# A nanobody interface with a Streptomyces DUF3151 protein

The target, a DUF3151 domain-containing protein from an unclassified Streptomyces: MAIHQNLLGDVPPTHLPEEPEPRELLASGTPATEVAAKFPASSLPWALLADESFEAGDPVASYAYARTGYHRGLDALRRNGWKGHGPVPWEHEPNRGFLRALHALARAAQAIGETEEYERCSDFLRDSSPTAAQTLG

The starting nanobody: QVQLQESGGGLVQAGGSLRLSCAASGSIPRIHGRGWYRQAPGKLRELVAAINYVGIIVYADSVKGRFTISRDNAKNTVYLQMNSLKAEDTAVYYCNARERNKRKKEDYWGQGTQVTVSS

Predicted starting complex, target first:
């Protein structure tokens, strides 16, 4: 009898629904600022704005964009059965907007010296998706 | 100005493969997206695949699982690997680059390369 038998329950993964129009617009080159305005509840365009601002040397703007995408992603996760913890797999493409925003938030928090938030977000990313932590890190 | 040069088209048997390349040259400020479009005779030009600057990809439903878009940023080149080709894939294939910034909204197009899939 294996020690990890049925007495050790696993938290089921959360799979966000498809967002085909924001994804298609972004993939084909529509600026993230336009897509964020059209689909403000989608995490992905906010995550890209955070990336752009960070690369431009503006970690405070990056923090603000990342925070927006992160909270939009939390709202979507809760509507889709997430209970405050458990897997959010990177392998599920619709989850990637949240995971990108969470990574960007950790990165911006570190850059501005918010060490506790950097550590919290980094742990949260790793706990949600080890694949995302490895791919984005 | 950005110039795009397609290559890799040709005649191929059904079930075969081709790899298209699109090299970008010239004044390249900031390209937000790269893509492949195709136009068959008597039809409208349609998107085949696109990739943006952070690697987000979209495919037309008709090519999913058979075609793969990729890029080489060092060479400013985008590729389209086309596997399991069908007669309905016959078209002129155009590469596209999109510049979208505060001052410019520009689409750049190549001259096109013919892909012909024989039965």
């Amino acid at each position: 009898m294996a020690i990890h038998q049925n007495l050790l329950g696993d938290v089921p993964p959360t799979h966000l629904p498809e967002e085909p129009e924001p994804r298609e617009l972004l993939a084909s080159g529509t600026p993230a600022t336009e897509v964020a305005a059209k689909f403000p509840a989608s995490s992905l365009p906010w995550a890209l704005l955070a990336d752009e601002s960070f690369e431009a040397g503006d970690p405070v703007a990056s923090y603000a964009y990342a925070r927006t995408g992160y909270h939009r992603g939390l709202d979507a996760l809760r509507r889709n059965g997430w209970k405050g913890h458990g897997p959010v797999p990177w392998e599920h493409e619709p989850n990637r907007g949240f995971l990108r925003a969470l990574h960007a938030l950790a990165r911006a928090a570190q850059a501005i010296g918010e060490t506790e938030e950097y550590e919290r977000c980094s742990d949260f990313l790793r706990d949600s998706s080890p694949t995302a932590a490895q791919t984005l890190g | 100005q950005v110039q795009l040069q397609e290559s890799g088209g040709g005649l191929v048997q059904a079930g075969g493969s081709l790899r298209l390349s699109c090299a970008a040259s010239g004044s390249i400020p900031r390209i937000h997206g790269r893509g492949w479009y195709r136009q068959a005779p008597g039809k409208l030009r349609e998107l085949v695949a696109a990739i943006n600057y952070v690697g987000i990809i979209v495919y037309a439903d008709s090519v999913k699982g058979r075609f793969t878009i990729s890029r080489d940023n060092a060479k400013n080149t985008v590729y389209l690997q086309m596997n399991s080709l069908k007669a309905e894939d016959t078209a002129v294939y155009y590469c596209n680059a999109r510049e979208r910034n505060k001052r410019k909204k520009e689409d750049y197009w190549g001259q096109g390369t013919q892909v012909t899939v024989s039965s």

The site comprised a helical stretch of the target from Arg23 to Ser28, the Gly29–Pro31 loop, and the helical residues Ala32, Leu44, Leu48, Glu52 and Arg100. Numbering runs sequentially along each chain, without an antibody scheme. All structures were computer models, and their effects on binding were predicted rather than measured.

## CDR1 and CDR2 along the target helix

Step 1 made the replacement N52S in CDR2. The binder's Asn52 had rested against target Leu26 and Ala27, hydrogen bonding to the backbone of both. Predicted binding became much weaker, and the starting design remained the running best. No reliable pose emerged, perhaps because serine lacked the amide's reach and shape.

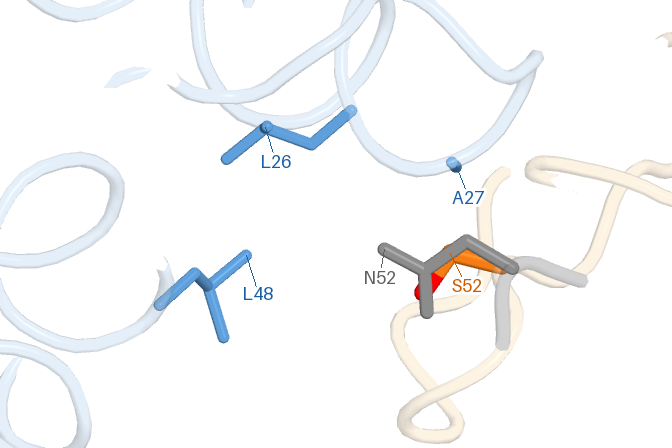
N52S near target Leu26, Ala27 and Leu48, with the old side chain gray, the new one orange and target residues blue. Here and below, any dashes link polar atoms that lie close in one sampled model; some don't hold up in repeat predictions, and the text doesn't count them.

Step 2 tried G33S in CDR1, where the glycine had only grazed target Gly29. Predicted binding was much stronger, and this became the running best. Serine lay against target Ser28 and hydrogen bonded to the backbone of Ala27, while binder Arg30 gained a salt bridge to target Glu55. Although Asn52 lost its own bond to Ala27, a small polar side chain apparently made good use of the space.

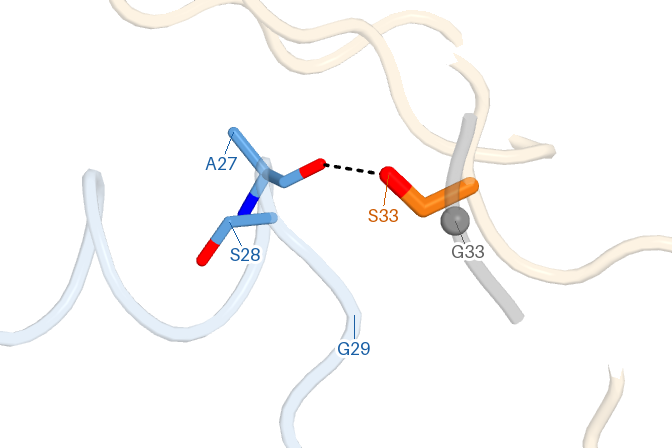
G33S beside target Ala27, Ser28 and Gly29.

Step 3 paired N52G with Y53W. Binder Asn52 had bonded to target Leu26, and Tyr53 had touched and hydrogen bonded to target Glu52. The pair gave much weaker predicted binding and was dropped. The model could not place it with confidence; losing either the amide or the hydroxyl might have been responsible.

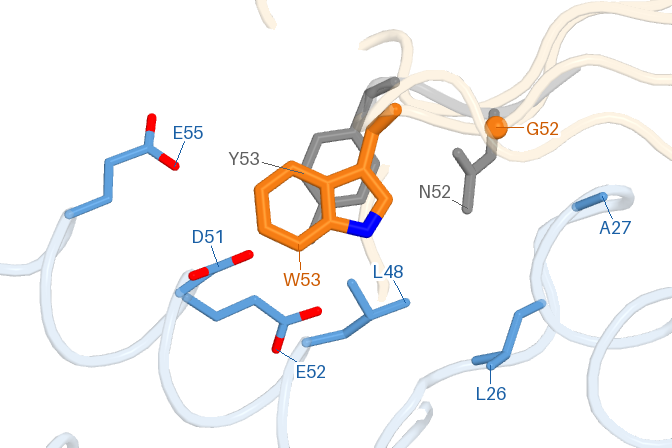
N52G and Y53W near target Leu26, Ala27 and Glu52.

Step 4 combined R30Y, S33D and N52T, at residues that had bonded to target Glu55, Ala27 and Leu26, respectively. Predicted binding was far weaker than for the running best. The pose shifted: Tyr30 touched Glu55 without a salt bridge, Asp33 and Thr52 made no backbone bonds, and Tyr53 moved from target Glu52 to Asp51. Aspartate probably suited backbone carbonyls poorly, since it normally cannot donate a hydrogen bond.

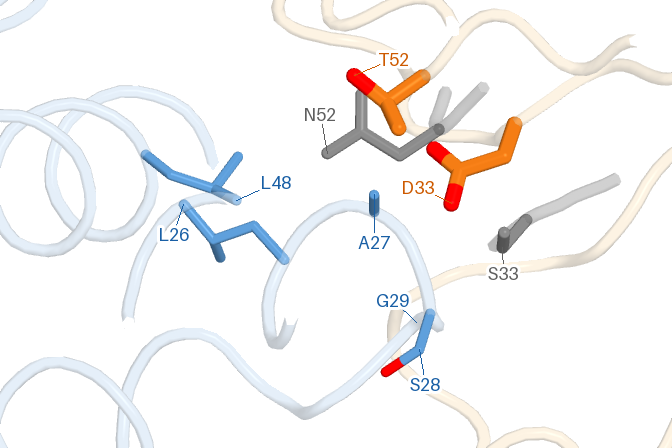
S33D and N52T along target Leu26 to Gly29.

In step 5, S33D came with I51T and I56V. Binder Ser33 had bonded to target Ala27, Ile51 had brushed it, and Ile56 had nestled among target Arg23, Ala27, Leu44 and Leu48. Predicted binding again fell sharply, and none was kept. With no dependable pose, the recurring aspartate was only a suspect.

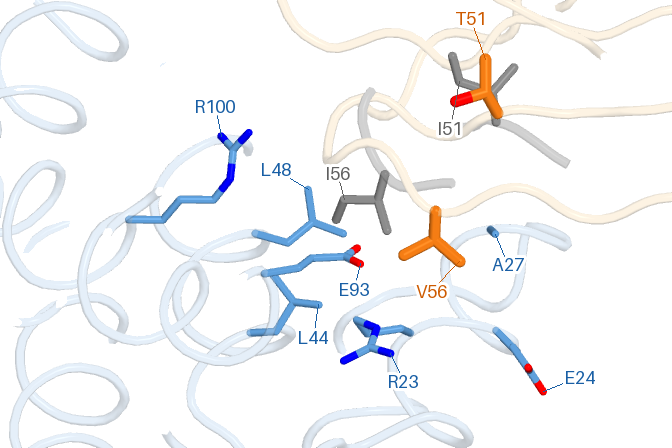
I51T and I56V near target Arg23, Ala27, Leu44 and Leu48.

Step 6 introduced S33W and R98H, whose original residues had bonded to the backbone of target Ala27 and Ser28, respectively. This variant was discarded for much weaker predicted binding. Its pose was uncertain, but tryptophan may have crowded the helix, or histidine may have fallen short of arginine's reach.

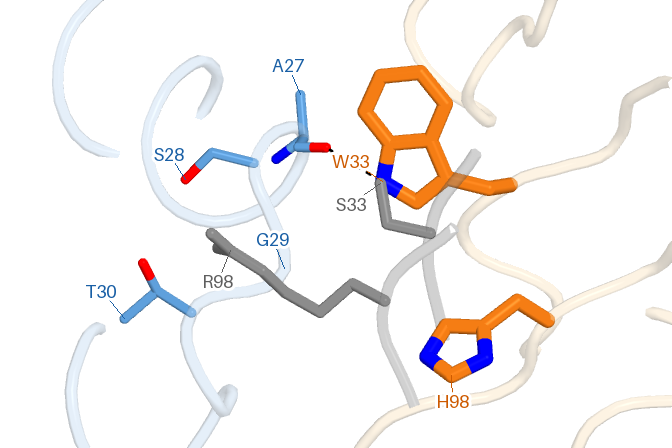
S33W and R98H beside target Ala27 to Thr30.

## The flanks, from target Glu24 to Pro31

Step 7 made V58A and R100K. Binder Val58 had leaned on target Glu24 and Ala27, while binder Arg100 had skimmed target Gly29. Much stronger predicted binding made this the running best. Ala58 kept the Glu24 contact, and Lys100 had no lasting partner. Binder Leu47 now met Glu24, Ala50 met Ala27, and Ser33 added a bond to the Ser28 backbone, though the Arg30 salt bridge disappeared. The smaller alanine may have let the helix settle closer, but neither replacement was tested alone.

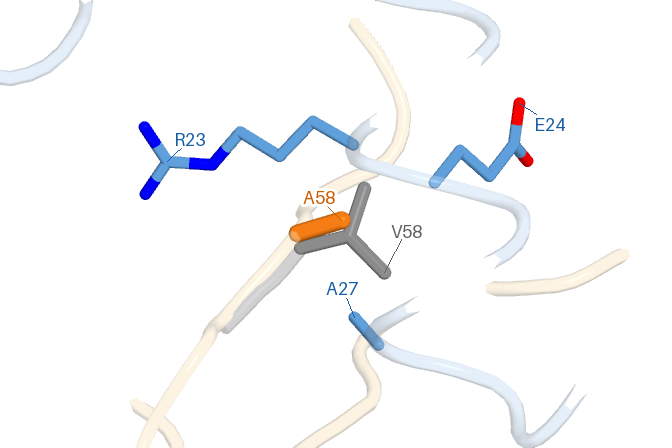
V58A beside target Arg23, Glu24 and Ala27.

Step 8 tested H32Y, at a CDR1 histidine with no persistent target contact. Predicted binding was essentially unchanged, so the running best stood. Tyrosine touched target Gly29 and hydrogen bonded to Glu52, but binder Tyr53 lost its bond to that glutamate and Ser33 lost its bond to Ala27. Gains and losses seemed to cancel.

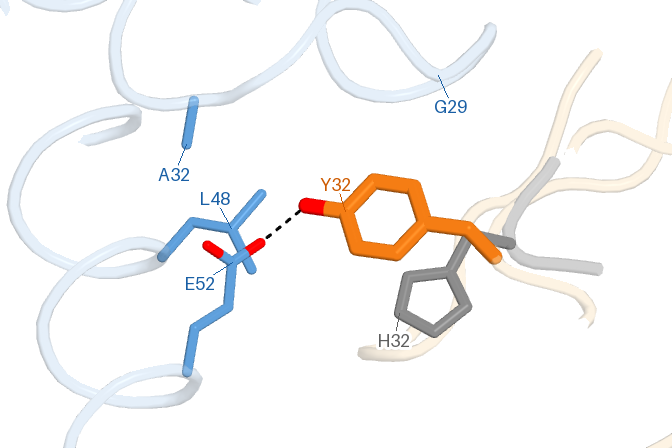
H32Y among target Gly29, Ala32, Leu48 and Glu52.

Step 9 brought together N52L, N101V and R103V. Binder Asn52 had bonded to target Leu26, Asn101 had grazed Pro31, and Arg103 had formed a salt bridge with Glu34. Predicted binding proved much weaker, and the set was abandoned. No convincing pose was found, plausibly because hydrocarbon side chains could supply neither polar interaction.

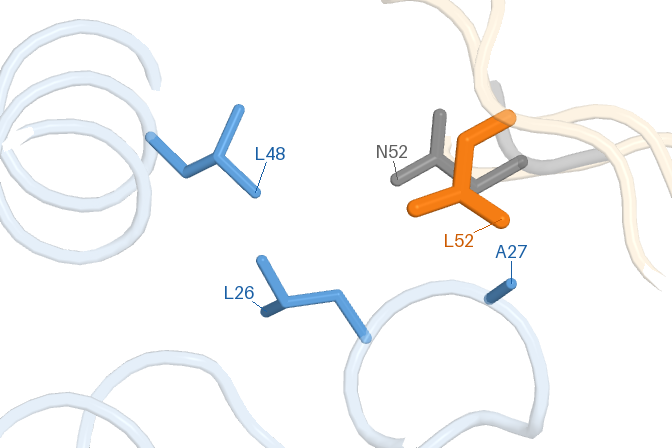
N52L near target Leu26, Ala27 and Leu48.

Step 10 applied S33H, V54Q and I57V. Binder Ser33 had bonded to the target backbone from Ala27 to Gly29. Val54 had touched target Leu48, and the backbones of Val54 and Ile57 had bonded to target Arg100 and Arg23, respectively. The result was far weaker predicted binding, leaving the running best in place. His33 merely touched Gly29, and Gln54 bonded to the Leu48 backbone, but the old hydrogen bonds and the Arg103 salt bridge were gone. The larger side chains may have disturbed a close fit.

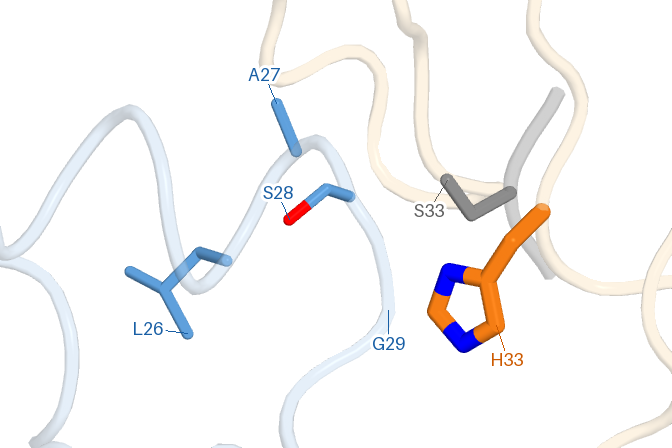
S33H beside target Leu26 to Gly29.

Step 11 revisited H32Y alongside V54A and K105I. Binder His32 and Lys105 had lacked steady contacts, while Val54 had met target Leu48 and Arg100. Predicted binding was stronger, and all three were carried forward. Tyr32 lay over target Gly29 and Pro31 and bonded to Glu52 and the Ala32 backbone, this time with Tyr53 keeping its Glu52 bond. Ala54 retained its backbone bond to target Arg100, and Ile105 offered Pro31 a nonpolar partner. Ser33's bond to Ala27 and the Arg103 salt bridge were lost. Since H32Y alone had been neutral, the gain probably depended on one or both companions.

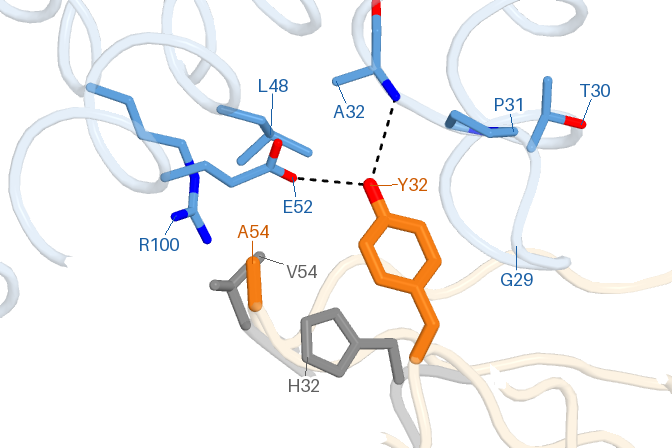
H32Y and V54A near target Gly29, Pro31, Ala32, Leu48, Glu52 and Arg100.

## CDR2 and the base of CDR3

Step 12 tried A50W, N52Q and I56P. All three original residues had touched target Ala27, with Ala50 also meeting Ser28, Asn52 bonding to Leu26 and Ile56 reaching Leu44. Predicted binding dropped steeply, and nothing was retained. The pose was unresolved; added bulk, a longer amide or proline's rigid backbone could each have interfered.

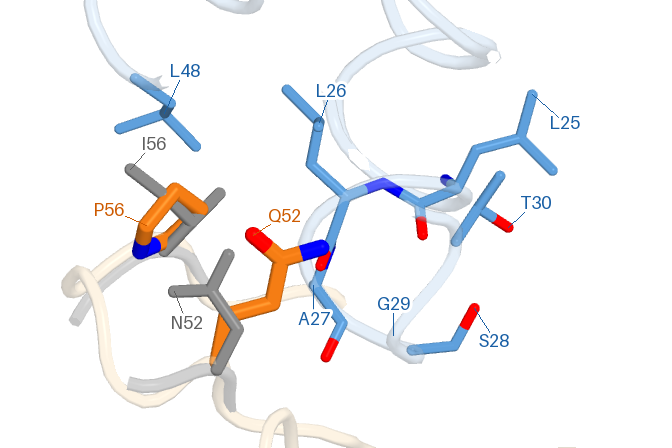
N52Q and I56P laid onto the earlier design's pose, near target Leu26, Ala27 and Leu48.

Step 13 combined I51P, Y53F and A54V. Binder Ile51 had brushed target Ala27, Tyr53 had bonded to Glu52, and the Ala54 backbone had bonded to target Arg100. With much weaker predicted binding, this too was set aside. No trustworthy pose resulted. Phenylalanine lacked the bonding hydroxyl, and proline may have distorted the strand entering CDR2.

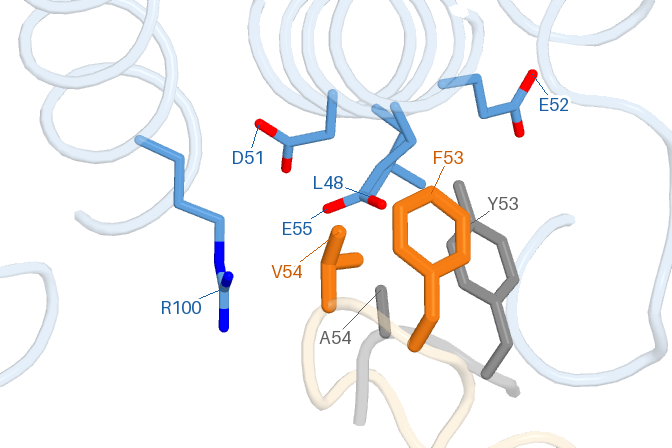
Y53F and A54V near target Leu48, Glu52 and Arg100.

Step 14 made G55D, I56V and R98K. Binder Gly55 had had no regular partner, Ile56 had touched target Ala27 and Leu44, and Arg98 had met Gly29 and bonded to the Ser28 backbone. Predicted binding stayed about the same, and the running best was kept. Val56 and Lys98 preserved those contacts, suggesting that similar chemistry sufficed, while Asp55 only grazed target Arg100.

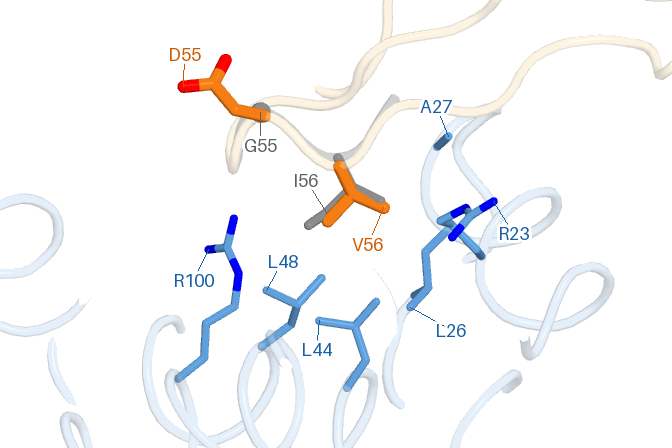
G55D and I56V near target Ala27, Leu44 and Arg100.

Step 15 introduced I51L, Y53Q and R98Q. The old residues had, respectively, skimmed target Ala27, bonded to Glu52, and contacted Ser28 and Gly29. Predicted binding came out much weaker, and the replacements were rejected. Leu51 behaved like isoleucine, and Gln98 kept the Ser28 bond but left Gly29. Gln53 made no stable contact and Tyr32 also let go of target Glu52, so losing that glutamate was a likely cause.

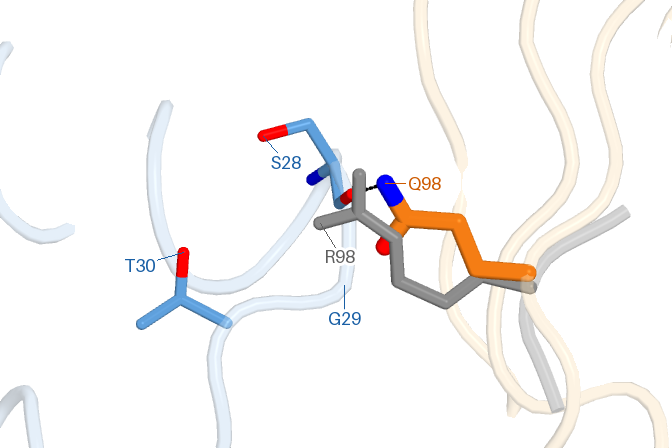
R98Q beside target Ser28, Gly29 and Thr30.

## The whole interface

The best design came from step 11 and carried H32Y, G33S, V54A, V58A, R100K and K105I. Its modelled interface was confident, and its predicted binding was much stronger than the starting design's.

Its sequence was: QVQLQESGGGLVQAGGSLRLSCAASGSIPRIYSRGWYRQAPGKLRELVAAINYAGIIAYADSVKGRFTISRDNAKNTVYLQMNSLKAEDTAVYYCNAREKNKRKIEDYWGQGTQVTVSS

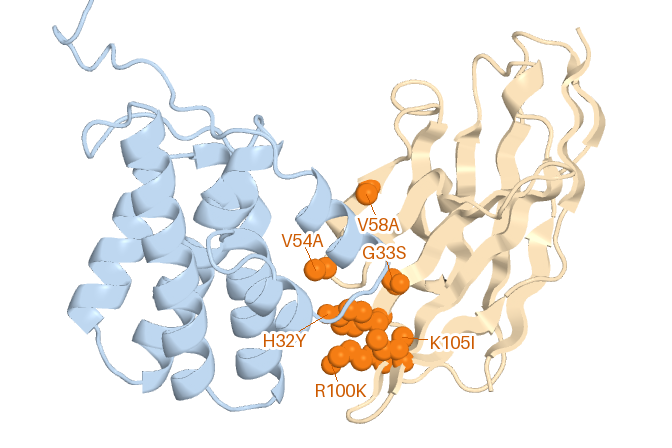
The final complex, with the target pale blue, the binder pale orange and side chains that differ from the start as orange spheres.

The predictions favored small polar side chains against the target backbone around Leu26 to Ser28: asparagine at binder position 52 and serine at 33, the positions best supported by single replacements. They also favored tyrosines at binder positions 32 and 53 facing target Glu52, a long basic residue at 98 reaching Ser28, and nonpolar residues at 56 and 105 against Leu44 and Pro31. Alanines at binder positions 54 and 58 belonged to favorable combinations.

The predictions argued against replacing binder Asn52 or Tyr53, putting acidic or bulky residues at 33, and placing proline at 51 or 56, although most of that evidence came from combined replacements. The salt bridges to target Glu34 and Glu55 appeared dispensable.